Mutating a minibinder against the abortive phage resistance protein AbiP

The target is the abortive phage resistance protein AbiP from Erythrobacteraceae.

Target sequence: MVYFLRHRGAAGMMRSWEKTYEKYQNDLGHYFRFLYHLVRYVDRSATDEKHFYIQILRATLSESELILIAVNCCYGEGRDKFKKLVEDHALLHNLSEKAQREFDLGKMMGSGAFGA

Starting binder sequence: GEKKIRDLTMKYLLMSIQNHVKEIKLLVDKEDIEEAEAAINHLKTVIRTVKKMLKMPQMASPKNKKLARKVLKEAKRELKKYKKQLKKVKKRN

This is the structural model for those sequences.
């Protein structure tokens, strides 16, 4: 699935994402909504342990998941609300520079998403 | 209070990890050697992370401990599955 997304320009990425999302809508939609609400919950929390919980979350996200999160934030439902949380908490910090270039993420996401 | 926030945050983290383990088949082409090797390495990291979570003070809730052990079992099962699949793919190539 992720290889299908890697080697396309912005327009090709949008078409590939739409086809992937249509095919796996129930699973991917649930996954992204849950992840969004988790990050939002931590972000709004009064705890001084936010960084700790986000570090655990980042450690358990695969590069494939990071790519799907990024694509959702750039081209999908994540554009409206999830993208800012991803940027604020550097959720894509562990995404390789190679993948960032291959998916042209630097122009579509604020540098904060990648940890500066 | 802080106990309630802590227990809920740990629960949601475990549910997020569980969802990842459950949906890994949507993210990985099991016939692609490079992707399968990456999945194996990541599942090892997930297992290590959940084992670490079980030892944290934040893992105080018995329900969260039970969920963490369930997630570990599921992650180990997926790891075995991808190792077997990778072995089959390598024999064919």
């Amino acid at each position: 699935m992720v290889y299908f997304l890697r080697h396309r320009g912005a327009a090709g990425m949008m078409r590939s994402w739409e086809k992937t999302y249509e095919k796996y809508q129930n699973d991917l939609g649930h996954y992204f909504r849950f992840l969004y609400h988790l990050v939002r919950y931590v972000d709004r929390s009064a705890t001084d342990e936010k960084h700790f919980y986000i570090q655990i979350l980042r450690a358990t996200l695969s590069e494939s998941e990071l790519i799907l999160i990024a694509v959702n934030c750039c081209y999908g439902e994540g554009r409206d609300k999830f993208k800012k949380l991803v940027e604020d908490h550097a959720l894509l910090h562990n995404l390789s520079e190679k993948a960032q270039r291959e998916f042209d993420l630097g122009k579509m996401m604020g540098s904060g998403a990648f940890g500066a | 209070g802080e106990k309630k926030i802590r227990d809920l945050t740990m629960k949601y983290l475990l549910m997020s990890i569980q969802n990842h383990v459950k949906e890994i088949k949507l993210l990985v082409d099991k016939e692609d050697i490079e992707e399968a090797e990456a999945a194996i390495n990541h599942l090892k990291t997930v297992i290590r992370t959940v084992k670490k979570m079980l030892k944290m003070p934040q893992m105080a809730s018995p329900k969260n401990k039970k969920l963490a052990r369930k997630v570990l079992k599921e992650a180990k099962r997926e790891l075995k599955k991808y190792k077997k699949q990778l072995k089959k793919v390598k024999k064919r190539n």

No experimental measurements are used here: all structures and effects on binding are computational predictions.

In round 1, the binder variant Y12M shows essentially no change in predicted affinity. Y12, in the binder's first helix, rests against target F34, whereas methionine reaches target L38 and Y41 instead. One hydrophobic contact seems to be traded for another of similar worth, and the starting design stays in place.

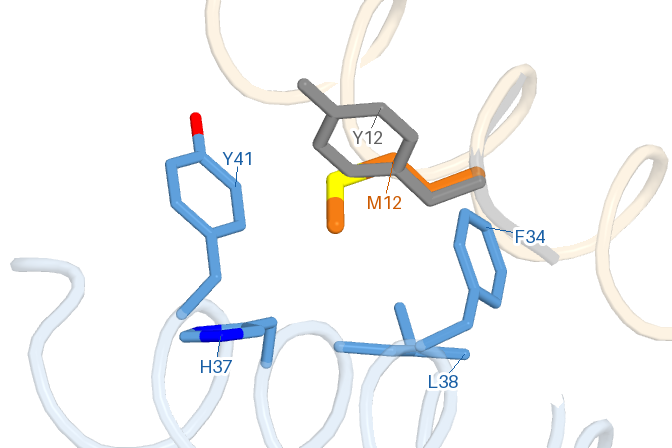
Y12M near target F34, H37, L38 and Y41, with the old side chain in gray, the new one in orange and target residues in blue. The close-ups each come from a single predicted structure, whose polar contacts are dashed; the discussion ignores those that don't recur across predictions.

Round 2 tests E35Q, which would probably leave binding untouched. E35, in the binder's second helix, only grazes target Y3, and glutamine makes no lasting contact. Removing a charge so far out on the rim appears to matter little, and the mutation is not kept.

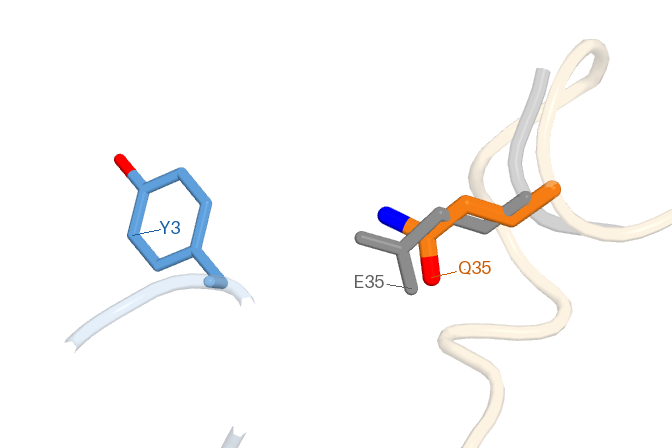
E35Q beside target Y3.

Applied in round 3, H42F is predicted to be highly detrimental to binding. H42, in the second helix, hydrogen-bonds to the backbone of target T60 and S62 and lies against T60, L61 and S62. With phenylalanine, the binder has no reliable modelled placement. Phenylalanine keeps a flat ring but lacks histidine's nitrogens, so the likely cost is losing polar partners for that stretch of backbone. H42 stays.

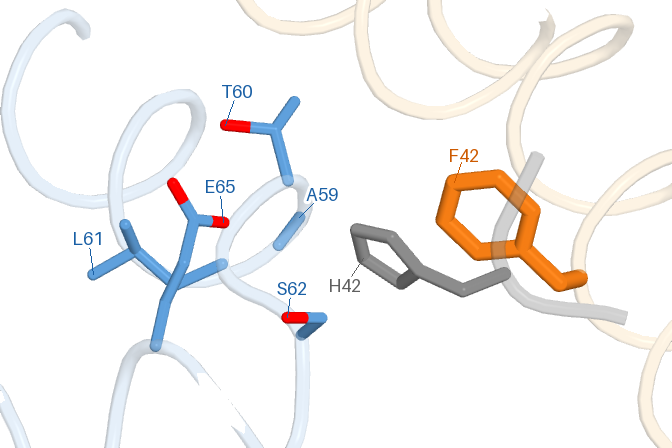
H42F with target A59, T60, L61, S62 and E65.

Round 4 sets T49S against the best design so far, and the predicted advantage goes to the existing design by a wide margin. T49, also in the second helix, touches target T60, while the serine variant cannot be placed with confidence. Serine lacks threonine's methyl group and may be too small to maintain the contact, although that alone hardly explains so large an effect.

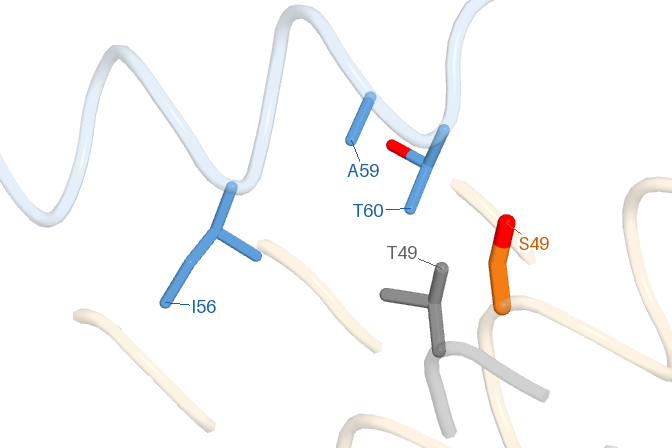
T49S with target I56, A59 and T60.

In round 5, variant L13F shows a large loss in predicted affinity. L13, in the first helix, nestles against target Y53, I56 and L57, and the variant yields no dependable arrangement of the complex. A rigid aromatic ring plausibly does not fit where the smaller leucine does. A hydrophobic site does not necessarily reward a bigger hydrophobic residue, and leucine is retained.

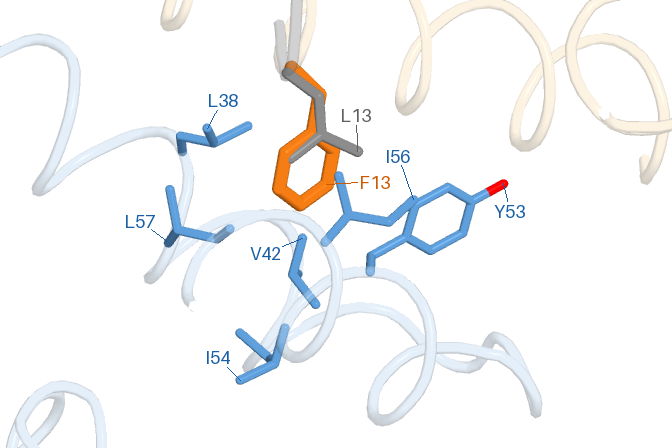
L13F among target L38, V42, Y53, I54, I56 and L57.

If L27Q were made, as in round 6, binding would probably be compromised. L27, in the first helix, lies against target E65 and L68. The variant's position on the target is uncertain, so its contacts cannot be read, but a polar amide is presumably a poorer neighbor for L68 than leucine is. The starting design still stands.

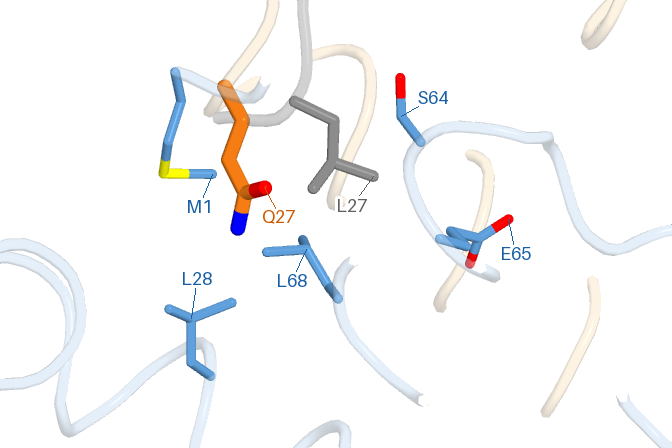
L27Q, laid onto the earlier design's pose, with target M1, L28, S64, E65 and L68.

In round 7, T49Q is predicted to be highly beneficial for binding. Glutamine touches target T60 just as threonine does, but the whole binder shifts. In the first helix, binder E2 gains a hydrogen bond and packing with target Y53, and binder K4 meets target Y41, while binder T9, M10 and L13 lose their contacts with Y53.

The local contact does not explain the gain. Perhaps the longer side chain lets the helices settle more favorably, which would be consistent with short serine faring badly. T49Q is carried forward, and later comparisons begin from this new seating.

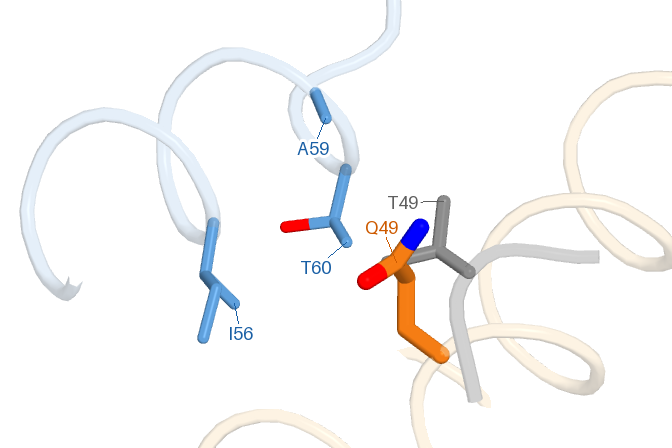
T49Q with target I56, A59 and T60.

Round 8 compares K4M+L13G+V46F+Q49K with the best design so far, which holds a large advantage in predicted binding. M4 preserves the contact with target Y41, and F46, in the second helix, still meets target T60. However, glycine gives up L13's packing on target I56 and T60, and K49 only brushes target A59 in place of Q49's contact with T60. Binder H42 also loses its hydrogen bond to the T60 backbone and its packing on T60 and L61. Weakened contacts around T60 are a plausible cause, but no single mutation can be blamed, and the set is dropped.

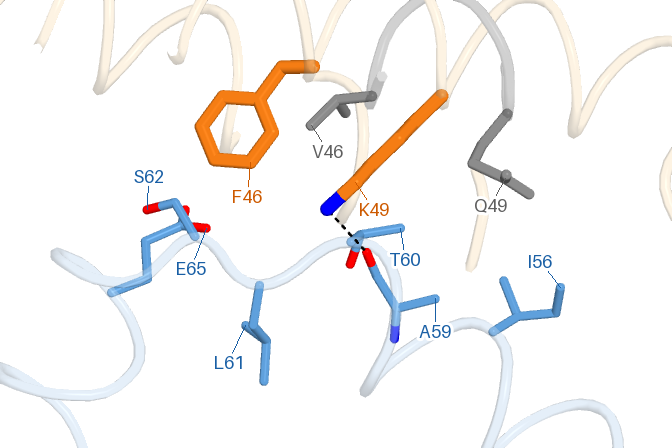
V46F and Q49K with target I56, A59, T60, L61, S62 and E65.

Variant L8N, in round 9, leaves the computed affinity about where it is. In the shifted pose, L8 of the first helix leans on target F34, and asparagine does the same. That a polar residue can stand in for leucine suggests this contact is partly exposed or contributes modestly. L8 is kept.

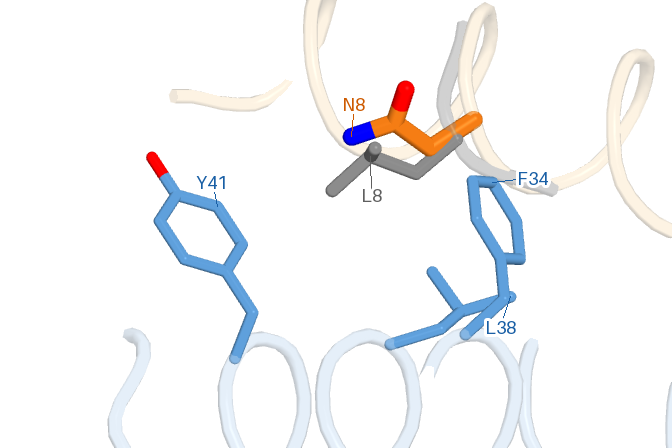
L8N with target F34, L38 and Y41.

With V46P, in round 10, binding would probably be weakened. Proline, like valine, touches target T60. Around it, binder Y12 gains contact with T60 and binder T45 with target A59, but binder H42 loses target L61 and binder Q49 loses T60. Proline cannot donate a backbone hydrogen bond, so it may distort the second helix between positions 42 and 49. Valine remains.

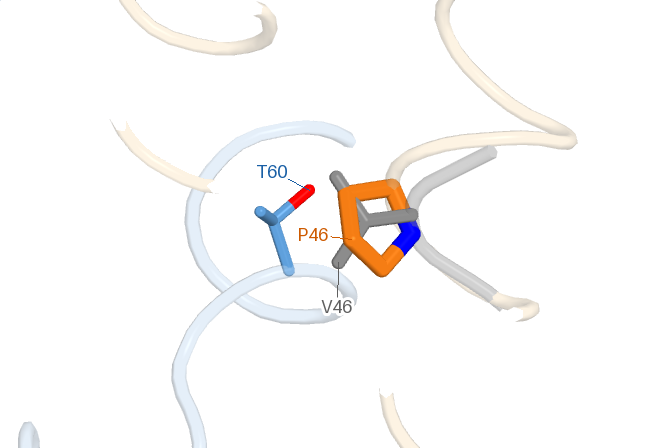
V46P beside target T60.

In round 11, E2Y+R6Q+L8I+K30R is predicted to be strongly detrimental to binding. Binder E2 hydrogen-bonds to target T47 and Y53, whereas Y2 only skims E49 and Y53. R6 lies against Y53, which Q6 scarcely reaches. I8 adds target L38 to the F34 contact, and position 30 has no stable contact with either side chain. The loosened hold on Y53 is a reasonable suspect, though the mutations are not tested separately. None is kept.

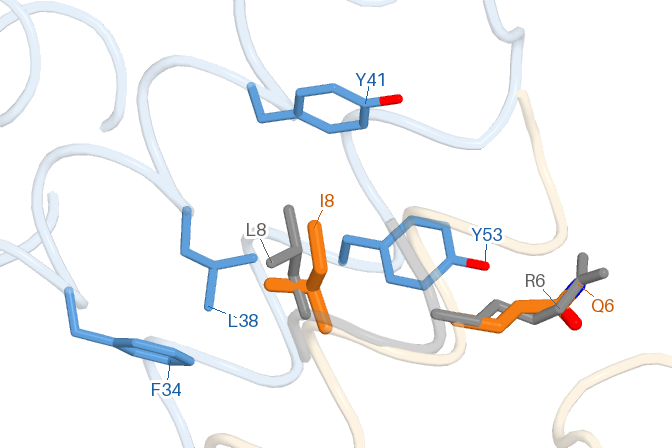
L8I and R6Q with target F34, L38, Y41 and Y53.

Round 12 puts Y12F against the best design so far, and the predicted advantage goes to the variant. Since the shift, Y12 has been hydrogen-bonding to target Y31 and sitting among Y31, F34, L35, L38 and L57. Phenylalanine gives up the hydrogen bond, keeps those neighbors and also reaches target T60 and L61. Binder S16 gains contact with Y31 and binder M53 with target I56, while binder H20 loses target E65 and binder Q49 loses T60.

Burying a hydroxyl in this largely hydrophobic pocket may cost more than its hydrogen bond repays. Methionine also lacks the hydroxyl and only tied, but it has no ring and was tested before the shift. Y12F joins T49Q.

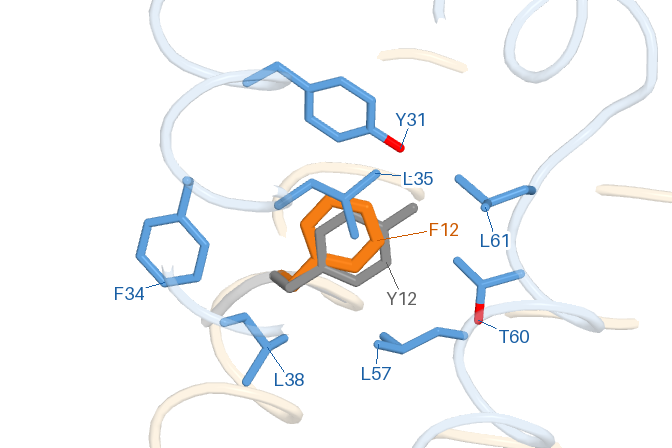
Y12F among target Y31, F34, L35, L38, L57, T60 and L61.

Round 13 brings variant E2R+R6W+L8M+Q49I and a large loss in predicted affinity. Before the change, binder E2 hydrogen-bonds to target T47 and Y53, R6 rests on Y53, L8 touches F34 and L38, and Q49 grazes I56. Afterward, no trustworthy complex emerges. Reversing the charge at position 2, adding bulk at 6 or removing the glutamine at 49 could each contribute, and the set is discarded.

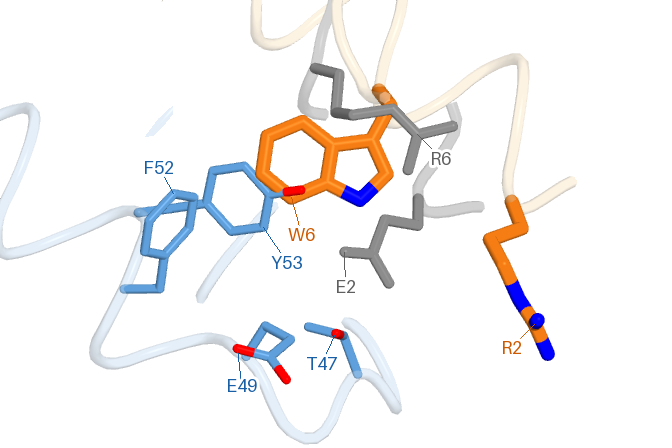
E2R and R6W, laid onto the earlier design's pose, with target T47, E49, F52 and Y53.

If E2F+H42Q+K52W+M56W were made, as in round 14, binding would probably be severely compromised. Phenylalanine cannot make E2's hydrogen bonds, and glutamine, though polar, may not reproduce H42's fit against target T60, L61 and S62. The tryptophans add bulk near target F52, which K52 in the second helix brushes and M56 in the following loop rests on. The variant has no reliable placement, so these explanations cannot be separated. The best design so far is unchanged.

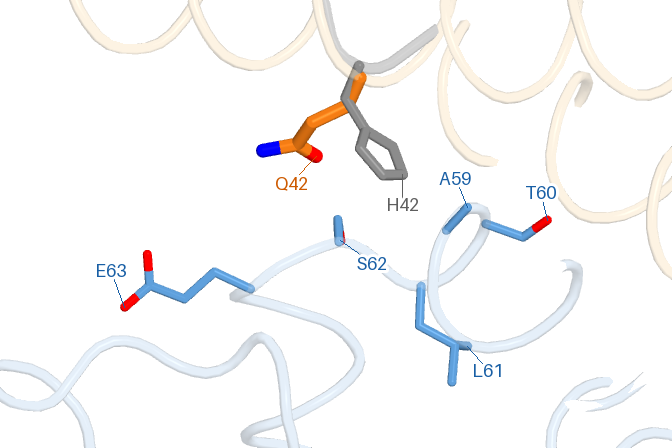
H42Q, laid onto the earlier design's pose, with target A59, T60, L61, S62 and E63.

Applied alone in round 15, L8M is predicted to be neutral for binding. Methionine touches target F34 and L38, just as leucine does. This agrees with the tolerance seen for asparagine and suggests that L8M by itself did not cause the loss in round 13. The variant is not adopted.

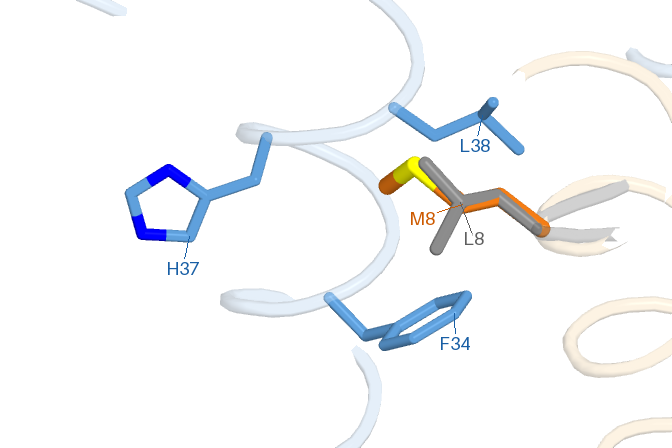
L8M with target F34, H37 and L38.

Round 16 weighs E2D+L8M+T9L+N93H against the best design so far, and predicted binding favors the variant. D2 keeps the acidic group and the hydrogen bonds to target T47 and Y53. M8 now touches target H37 and Y41 as well as F34 and L38. In the first helix, T9 only grazes target L38, Y53 and I56, whereas L9 sits firmly against I56 and L57. Position 93, at the binder's tail, has no lasting contact either way. Elsewhere, binder I5, H20 and Q49 gain target T47, E65 and I56, respectively, while binder F12 and V46 lose T60 and binder L13 loses I56.

Leucine's better match to the hydrophobic I56 and L57 is an appealing explanation, but T9L is never isolated. Since L8M alone is neutral, the gain presumably needs at least one of its companions. The whole set is carried forward.

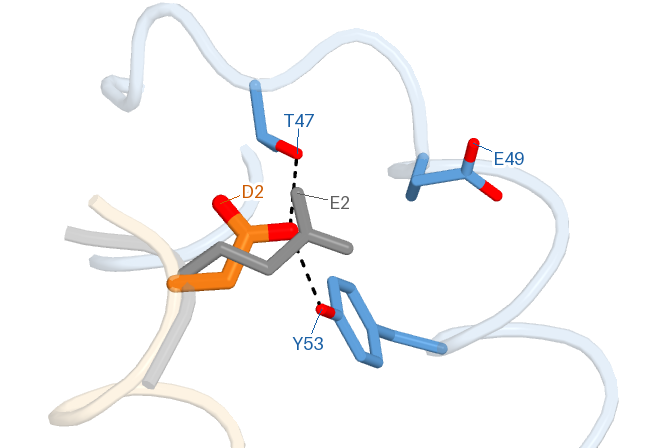
E2D with target T47, E49 and Y53.

The best design overall is E2D+L8M+T9L+Y12F+T49Q+N93H. It is predicted to bind far better than the starting design, and its interface is modelled with confidence.

Final binder sequence: GDKKIRDMLMKFLLMSIQNHVKEIKLLVDKEDIEEAEAAINHLKTVIRQVKKMLKMPQMASPKNKKLARKVLKEAKRELKKYKKQLKKVKKRH

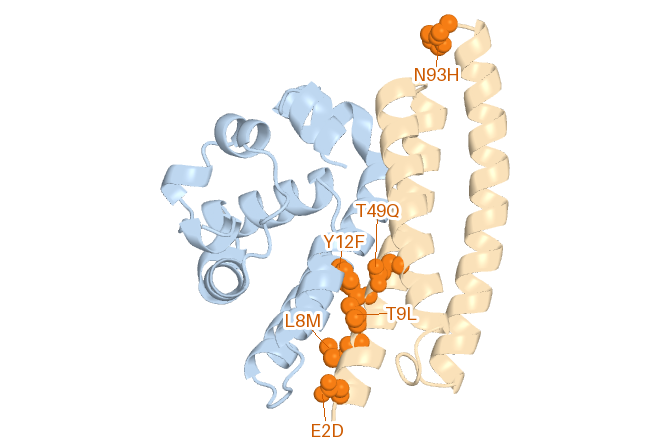
The whole final complex, with the target in pale blue, the binder in pale orange and side chains that differ from the start as orange spheres.

For this target, the predictions favor a first helix that covers the hydrophobic face formed by target Y31, F34, L35, L38, I56 and L57. Phenylalanine suits binder position 12 better than tyrosine, and the best design flanks it with leucines at 9 and 13. Position 8 is more forgiving, accepting leucine, methionine or asparagine. Near the binder's N-terminus, the favored designs keep an acidic residue at 2 to hydrogen-bond with target T47 and Y53, and arginine at 6 against Y53, although neither position is tested alone. On the second helix, the predictions favor histidine at 42, against the backbone around target T60, and glutamine at 49, which gives the largest gain of any single mutation.

They disfavor phenylalanine at binder 13 or 42, serine at 49, proline at 46 and glutamine in place of L27, with bulk at 13 and the loss of the histidine or of side-chain size at 42 and 49 as the likely causes of the steepest single-mutation losses. Bundles that replace the acid at position 2 also fare badly, though the blame is shared with their other mutations.